The surface we set out to cover was a short run of strands and loops on dTDP-4-dehydrorhamnose 3,5-epimerase from Shigella flexneri, where exposed phenylalanines lay among charged side chains. A 93-residue minibinder rested its third and fourth helices across it. Every structure and binding effect you will meet here was computed, not measured.

Our target was: MNVIKTEIPDVLIFEPKVFGDERGFFMESFNQKVFEEAVGRKVEFVQDNHSKSTKGVLRGLHYQLEPYAQGKLVRCVVGEVFDVAVDIRKSSPTFGKWVGVNLSAENKRQLWIPEGFAHGFCVLSDEAEFVYKTNNFYSKMQERGILWSDKSINIEWPVQNPLLSDKDINGQKFVDADYFI

Our starting binder was: QRPRNRAEELILEMLEAMLEKARNGSDDSSEVDELFEQIIALEGLTASEFLSIMHDEEQEVLEENKDSATEEQLKAVKSQMIDAAMELNERLN

This is the structural model for those sequences.
């Protein structure tokens, strides 16, 4: 497993070491000890989610407040997405900053998005299958959304006219959002 | 030559045996199999640590031999290595 720090040090890229031949490939896609050593703390994943979305779909920016804050380990197993984490920890030196990473079936990259970050992605391929682990369960009461096109965050999305849910069209402005400490 | 620990040495020897088997067009896997059994018998390493070393040593051997070995010989090494990695993962987990 190769571990790459992003411009926001707590957001990590994981690249599996892949063995391949004409029949396909083999990789260890997740190992709890390797993961926790890289993150520097215990992280217990409790739920896996799998979705499929078509080209130009954008989902985000999503997070949950305490006590249901979520860390996410995300990957794309079919196609390609542009995946974004936004730092919403008010005391952070990178508060309001974002990182974007291409995740694809081809590059097999995974992104660690800790608690205290808002998350979103947009689909670049004709379709994408997106899989993620989370360390906390869904809470309707604690879920929040920040507007994907918020001008103070100013994410450089590689799509012009994304396809969004009604909920994601109506995300909060970053300046009005509920932050972490 | 960079210093190698015991696992790195044995994995490199297994890769060299795989390449020699491919160069000779041999079906005799006995040297490869003996080295594999010595590797998985080593104490103090996890399956993940072995897989990481196996990957890194394979990449080095493929690069060092890219001009001296044929494409078919290098493919044969890759094929033996994916099979070895899958077996190691099964036997140590």
């Amino acid at each position: 497993m190769n571990v790459i720090k992003t411009e926001i040090p707590d957001v990590l890229i994981f690249e599996p070491k892949v063995f391949g031949d004409e029949r396909g490939f083999f990789m260890e896609s997740f190992n709890q000890k390797v993961f926790e050593e890289a993150v520097g703390r215990k992280v217990e994943f409790v739920q896996d989610n799998h979705s499929k979305s078509t080209k130009g779909v954008l989902r985000g920016l999503h997070y949950q407040l305490e006590p249901y804050a979520q860390g996410k380990l995300v990957r794309c197993v079919v196609g390609e997405v542009f995946d974004v984490a936004v730092d919403i920890r008010k005391s952070s030196p990178t508060f309001g900053k974002w990182v974007g990473v291409n995740l694809s079936a081809e590059n097999k990259r995974q992104l660690w998005i800790p608690e205290g970050f808002a998350h979103g992605f947009c689909v670049l391929s004709d379709e994408a299958e997106f899989v993620y682990k989370t360390n906390n369960f869904y809470s309707k009461m604690q879920e929040r959304g920040i507007l994907w096109s918020d001008k103070s965050i100013n994410i450089e999305w590689p799509v012009q006219n994304p396809l969004l849910s009604d909920k994601d069209i109506n995300g909060q402005k970053f300046v009005d959002a509920d932050y972490f400490i | 030559q960079r210093p190698r620990n015991r696992a790195e040495e044995l994995i490199l020897e297994m890769l060299e045996a795989m390449l020699e088997k491919a160069r000779n067009g041999s079906d005799d896997s006995s040297e490869v199999d003996e080295l594999f059994e010595q590797i998985i018998a080593l104490e103090g390493l996890t399956a993940s640590e072995f897989l990481s070393i196996m990957h890194d040593e394979e990449q080095e051997v493929l690069e060092e031999n890219k001009d001296s070995a044929t494409e078919e010989q290098l493919k044969a090494v890759k094929s033996q290595m994916i099979d070895a990695a899958m077996e190691l993962n099964e036997r140590l987990n």

Binder residues L51, I82 and A85 lay against the target's F19 and F26, while the binder's S52, H55 and D56 gathered around target K17. Each variant was built on the best design so far, which I'll call the template, and compared with it.

Binding was first evaluated for H55A+I82Y, which was predicted neither to help nor to hurt. The tyrosine reached beyond the isoleucine to target G20, R23 and G24, and the alanine still met target K17 and F19. Binder M81 found target F19, but binder S48 lost its hydrogen bond to target N31. Gains and losses may have cancelled, and the template stayed.

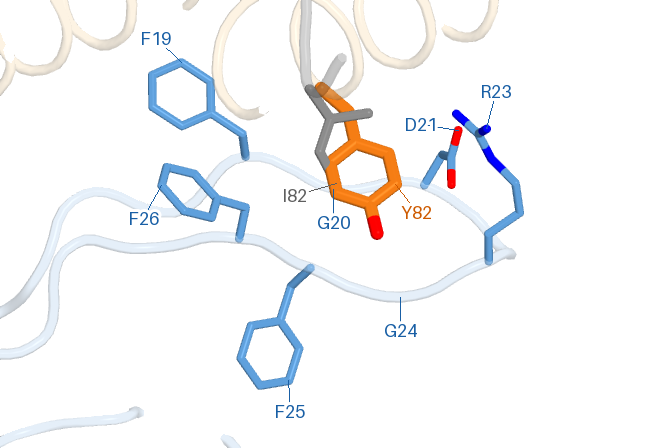
Here is I82Y beside target F19, G20, D21 and R23 through F26, with the old side chain gray, the new one orange and the target's residues blue. These views use one predicted model apiece and draw its polar contacts as dashes; some don't hold up in repeat predictions, and the text doesn't count them.

Against the target, I82F made for a far better predicted binder. The ring kept the isoleucine's contacts with target F19, D21, F25 and F26 and added G20, R23 and G24. Glycines leave the backbone exposed, so the ring probably settled against this turn better than the beta-branched isoleucine could. This variant became the template.

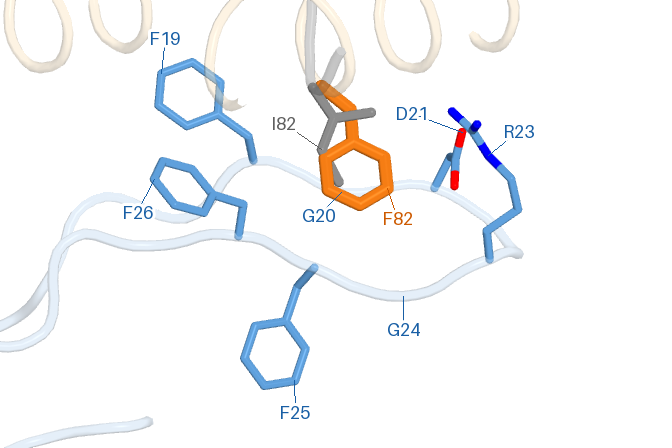
I82F is shown with target F19, G20, D21 and R23 through F26.

With S79R, binding was expected to decrease relative to the template. The serine had hydrogen-bonded to target D21; the arginine instead made a salt bridge with target E22 and a backbone hydrogen bond with R23. Meanwhile binder F82 lost touch with target F19, G24 and F26, suggesting that the long side chain unseated the ring. The serine stayed.

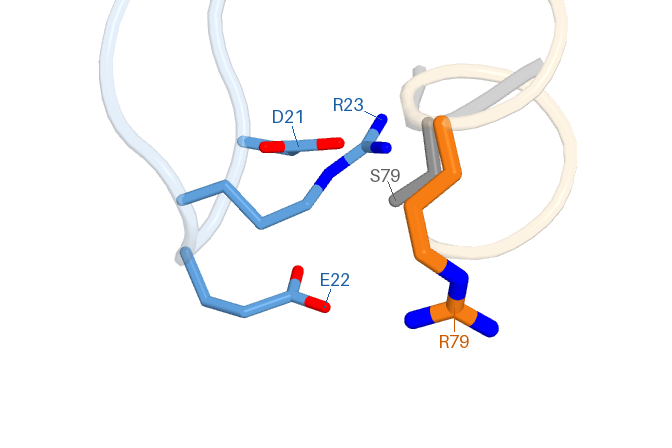
S79R is shown with target D21, E22 and R23.

Next came F82L+R91E, which slightly hurt predicted binding and was set aside. The leucine gave up target R23 and G24, although binder H55 now touched target V18 and binder S79 hydrogen-bonded to R23. Binder position 91 had no lasting contact before or after, and this pair alone could not tell us which edit carried the cost.

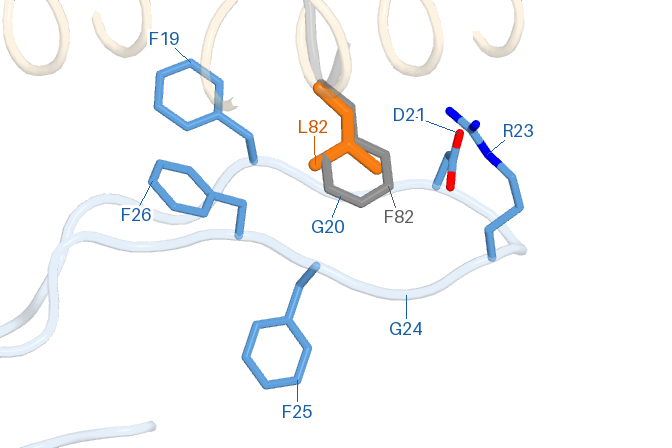
F82L appears among target F19, G20, D21 and R23 through F26.

On its own, F82L made for an essentially unchanged binder in the prediction. The leucine again lost target R23 and G24 but held G20, which isoleucine had missed. New polar links, from binder K75 to target E22 and binder S79 to target R23, may have compensated. The template kept F82.

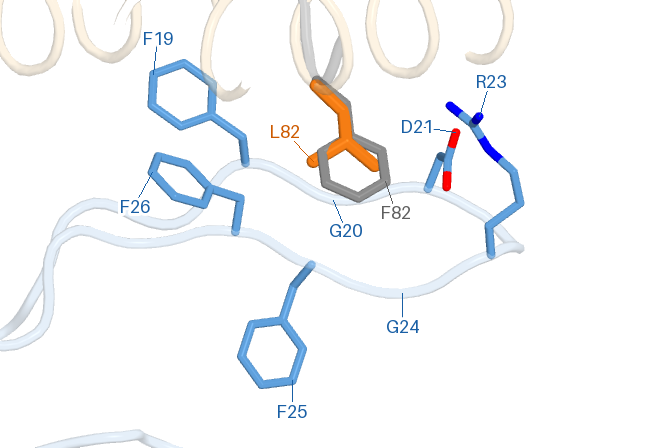
F82L is drawn with target residues including G20, R23 and G24.

Once L45K+S52D was in place, binding was expected to increase slightly. Where the serine had hydrogen-bonded to target K17, the aspartate formed a salt bridge and also hydrogen-bonded to the backbone of target M1. Binder position 45, in a loop, made no regular contact either way. Charge pairing seemed the likelier explanation, though neither edit was tested alone. Both entered the template.

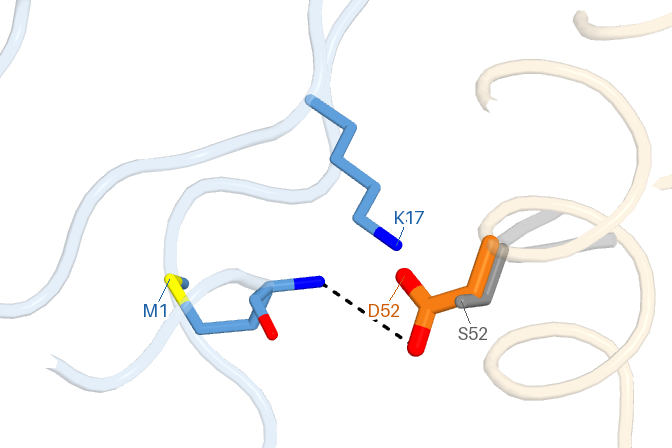
S52D is shown with target M1 and K17.

Binding was then evaluated for H55E, which hurt it greatly in the prediction. Like the histidine, the glutamate lay against target K17 and F19, but it gained a salt bridge to K17 as binder D52 lost its own. Binder F82 also slipped off target G20. With binder D52 and D56 nearby, another acid probably crowded too much negative charge around one lysine. H55 remained.

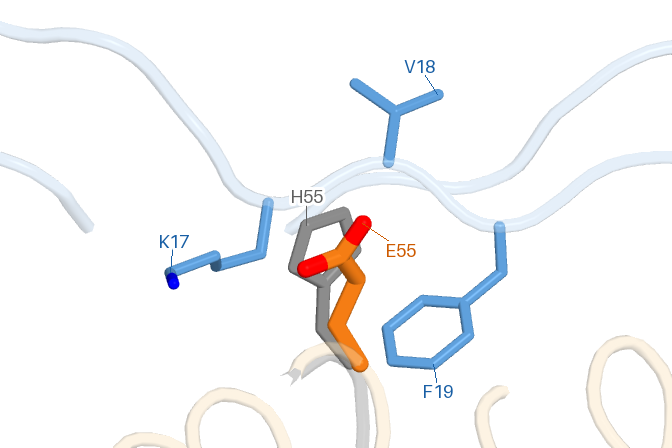
H55E is shown with target K17, V18 and F19.

I40L+F82A made for a far worse modelled binder and was dropped. Of the whole target turn that the phenylalanine had covered, the alanine reached only F19. Binder position 40, on the second helix, stayed outside the interface, so the missing ring was the probable cause, although the edits were not separated.

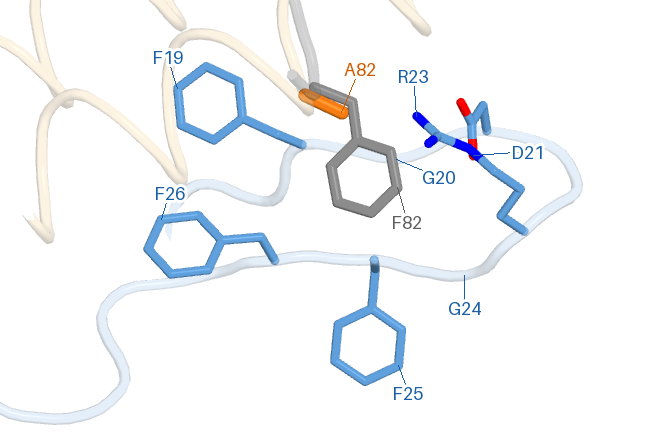
F82A appears among target F19, G20, D21 and R23 through F26.

With E58M, binding was expected to rise slightly above the template's. The glutamate had only grazed target F19, whereas the methionine settled against it, plausibly because a flexible, nonpolar chain suits an aromatic ring better than a charge does. Binder M81 also met F19, and binder H55 gained a hydrogen bond to the backbone of target V18. E58M was carried forward.

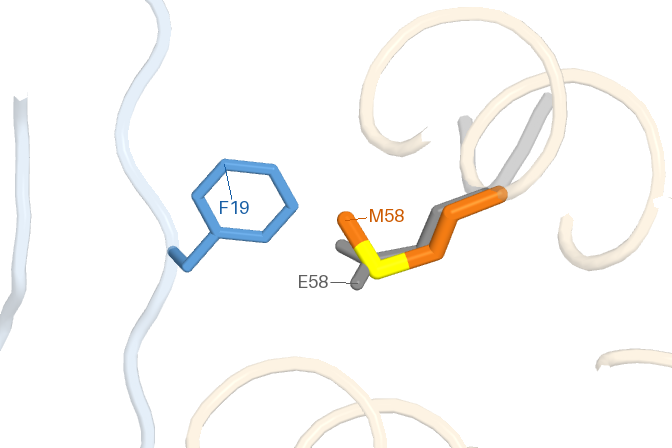
E58M is shown beside target F19.

M81W was evaluated next, and it hurt predicted binding. Both side chains touched target F19, so the tryptophan found no new partner. Binder H55 lost its hydrogen bond to target V18, and binder S79 and A85 loosened from target D21 and F26, respectively. The bulky ring may have nudged the helices out of position. The methionine stayed.

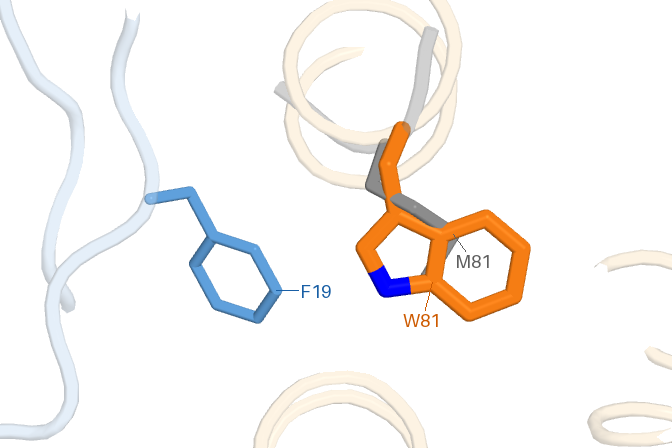
M81W is shown beside target F19.

Against the target, D52S+F82L made for a worse predicted binder. The serine still hydrogen-bonded to target K17 but gave up the salt bridge and the bond to target M1. The leucine lost target R23 and G24, and binder H55 lost its bond to target V18. Either edit could have contributed, and neither was kept.

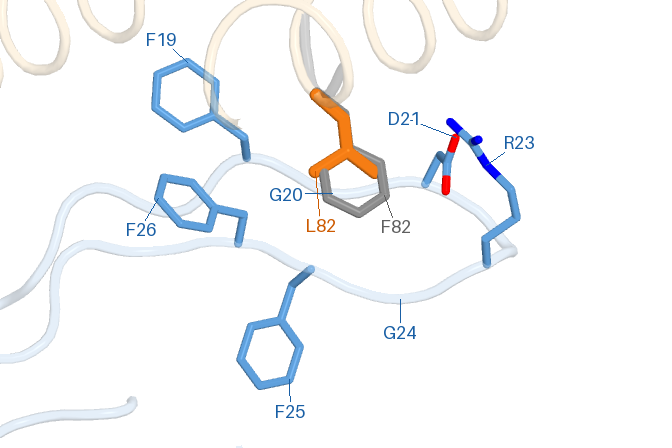
F82L is drawn with target F19, G20, D21 and R23 through F26.

With I40M+F82L, binding was expected to fall below the template's. Binder position 40 again made no sustained contact. This time the leucine lost target D21 as well as R23 and G24, while binder S79 loosened from D21 and binder M81 from target F19. Leucine may have fitted this template less well than the earlier one, or the methionine may have disturbed the fold. The template held.

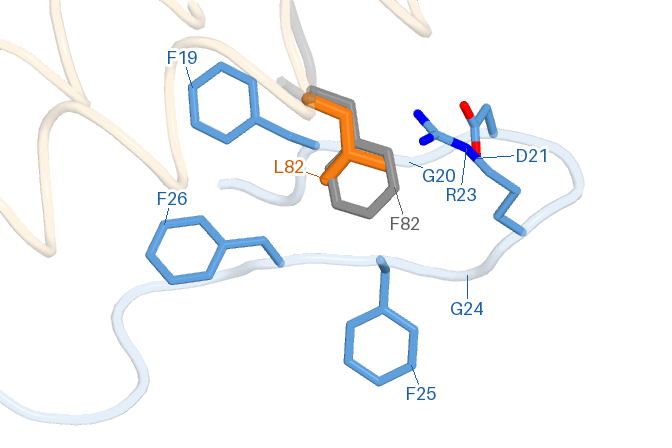
F82L appears with target residues including F19, D21, R23 and G24.

Binding was computed for D56Y, which hurt it severely. The aspartate had formed a salt bridge with target K17; the tyrosine found no stable partner, and binder S79 eased away from target D21. The lysine apparently needed this acid even with binder D52 present, so D56 stayed.

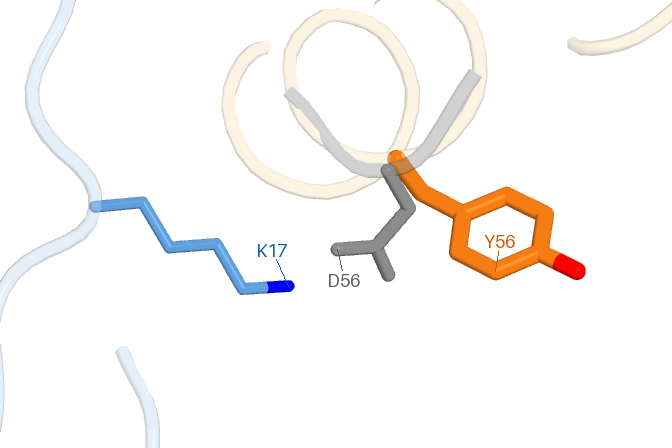
D56Y is shown with target K17.

K78D made for a worse binder in the prediction and was not kept. Lysine and aspartate alike only brushed target G20, so the contacts did not explain the result. Repulsion from the target's acidic D21 and E22 was one possibility.

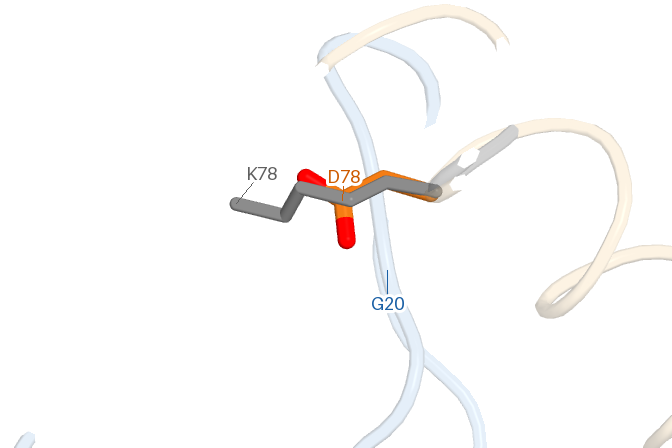
K78D is shown with target G20.

Once A85I+N93Y was introduced, binding was expected to drop sharply. In the template, binder A85 sat against target F19 and F26, and binder N93 just skimmed target E28. The variant could not be placed reliably on the target, so there were no trustworthy new contacts to read. Isoleucine may have been too large for the alanine's spot, but neither edit was isolated. Both were discarded.

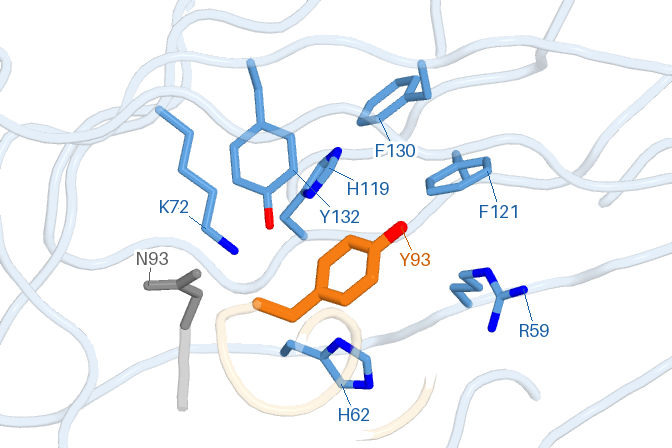
N93Y is shown with the old binder laid onto the new pose, near target R59, H62, K72, H119, F121, F130 and Y132.

Binding was evaluated for D56Q+F82Y, which was predicted to do a great deal of harm. The neutral glutamine lost the salt bridge to target K17, and the tyrosine lost target F19 and G24. The first loss echoed D56Y, though the added hydroxyl may also have shifted the ring. The template was unchanged.

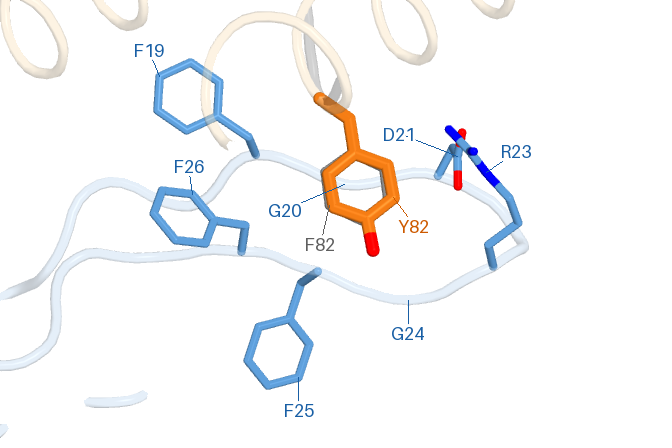
F82Y appears among target F19, G20, D21 and R23 through F26.

E13K made for a binder with about the same predicted binding. This position on the binder's first helix engaged the target with neither side chain, which probably explained why reversing its charge mattered so little. The edit was not carried forward.

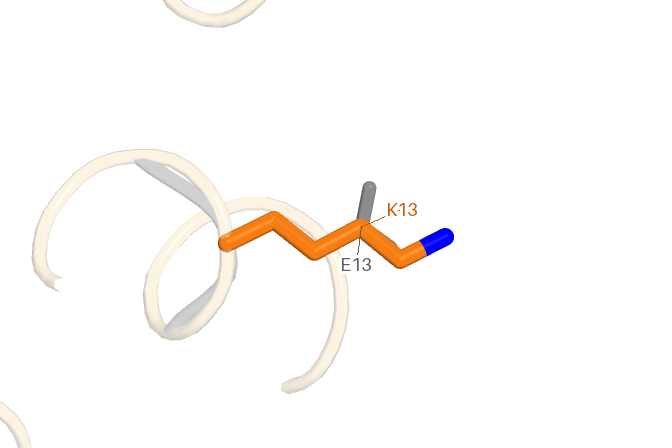
E13K is shown with no target residue close enough to be drawn.

The best design overall therefore carried L45K+S52D+E58M+I82F. It was predicted to bind far better than the start, and its interface was modelled with confidence.

Its sequence was: QRPRNRAEELILEMLEAMLEKARNGSDDSSEVDELFEQIIALEGKTASEFLDIMHDEMQEVLEENKDSATEEQLKAVKSQMFDAAMELNERLN

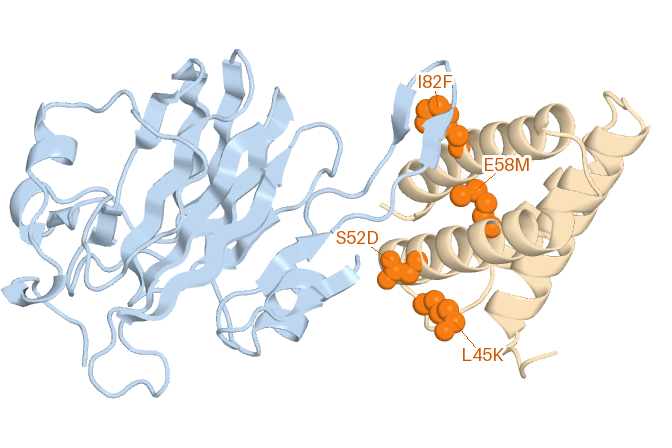
The whole final complex shows the target in pale blue and the binder in pale orange, with orange spheres for the side chains that differ from the start.

So what did this target want? Above all, the predictions favored phenylalanine at binder position 82, spread across the target's turn from F19 to F26. Leucine matched it once, alone, but fell short whenever paired with another edit. Around target F19 and F26, they favored the binder's nonpolar L51, M54, M58, M81, A85 and M86, though several of these were never varied. At target K17, they favored aspartates at binder positions 52 and 56, with histidine at 55. Polar contacts completed the rim, with binder S79 meeting target D21, binder D83 meeting target R23, and binder S48 meeting target E28 and N31.

On the binder, the predictions argued against removing the acid at 56, adding one at 55 or 78, and putting bulky side chains at 79 or 81. Less certainly, since the evidence came from paired edits, they also disfavored alanine or tyrosine in place of F82 and a larger residue at 85.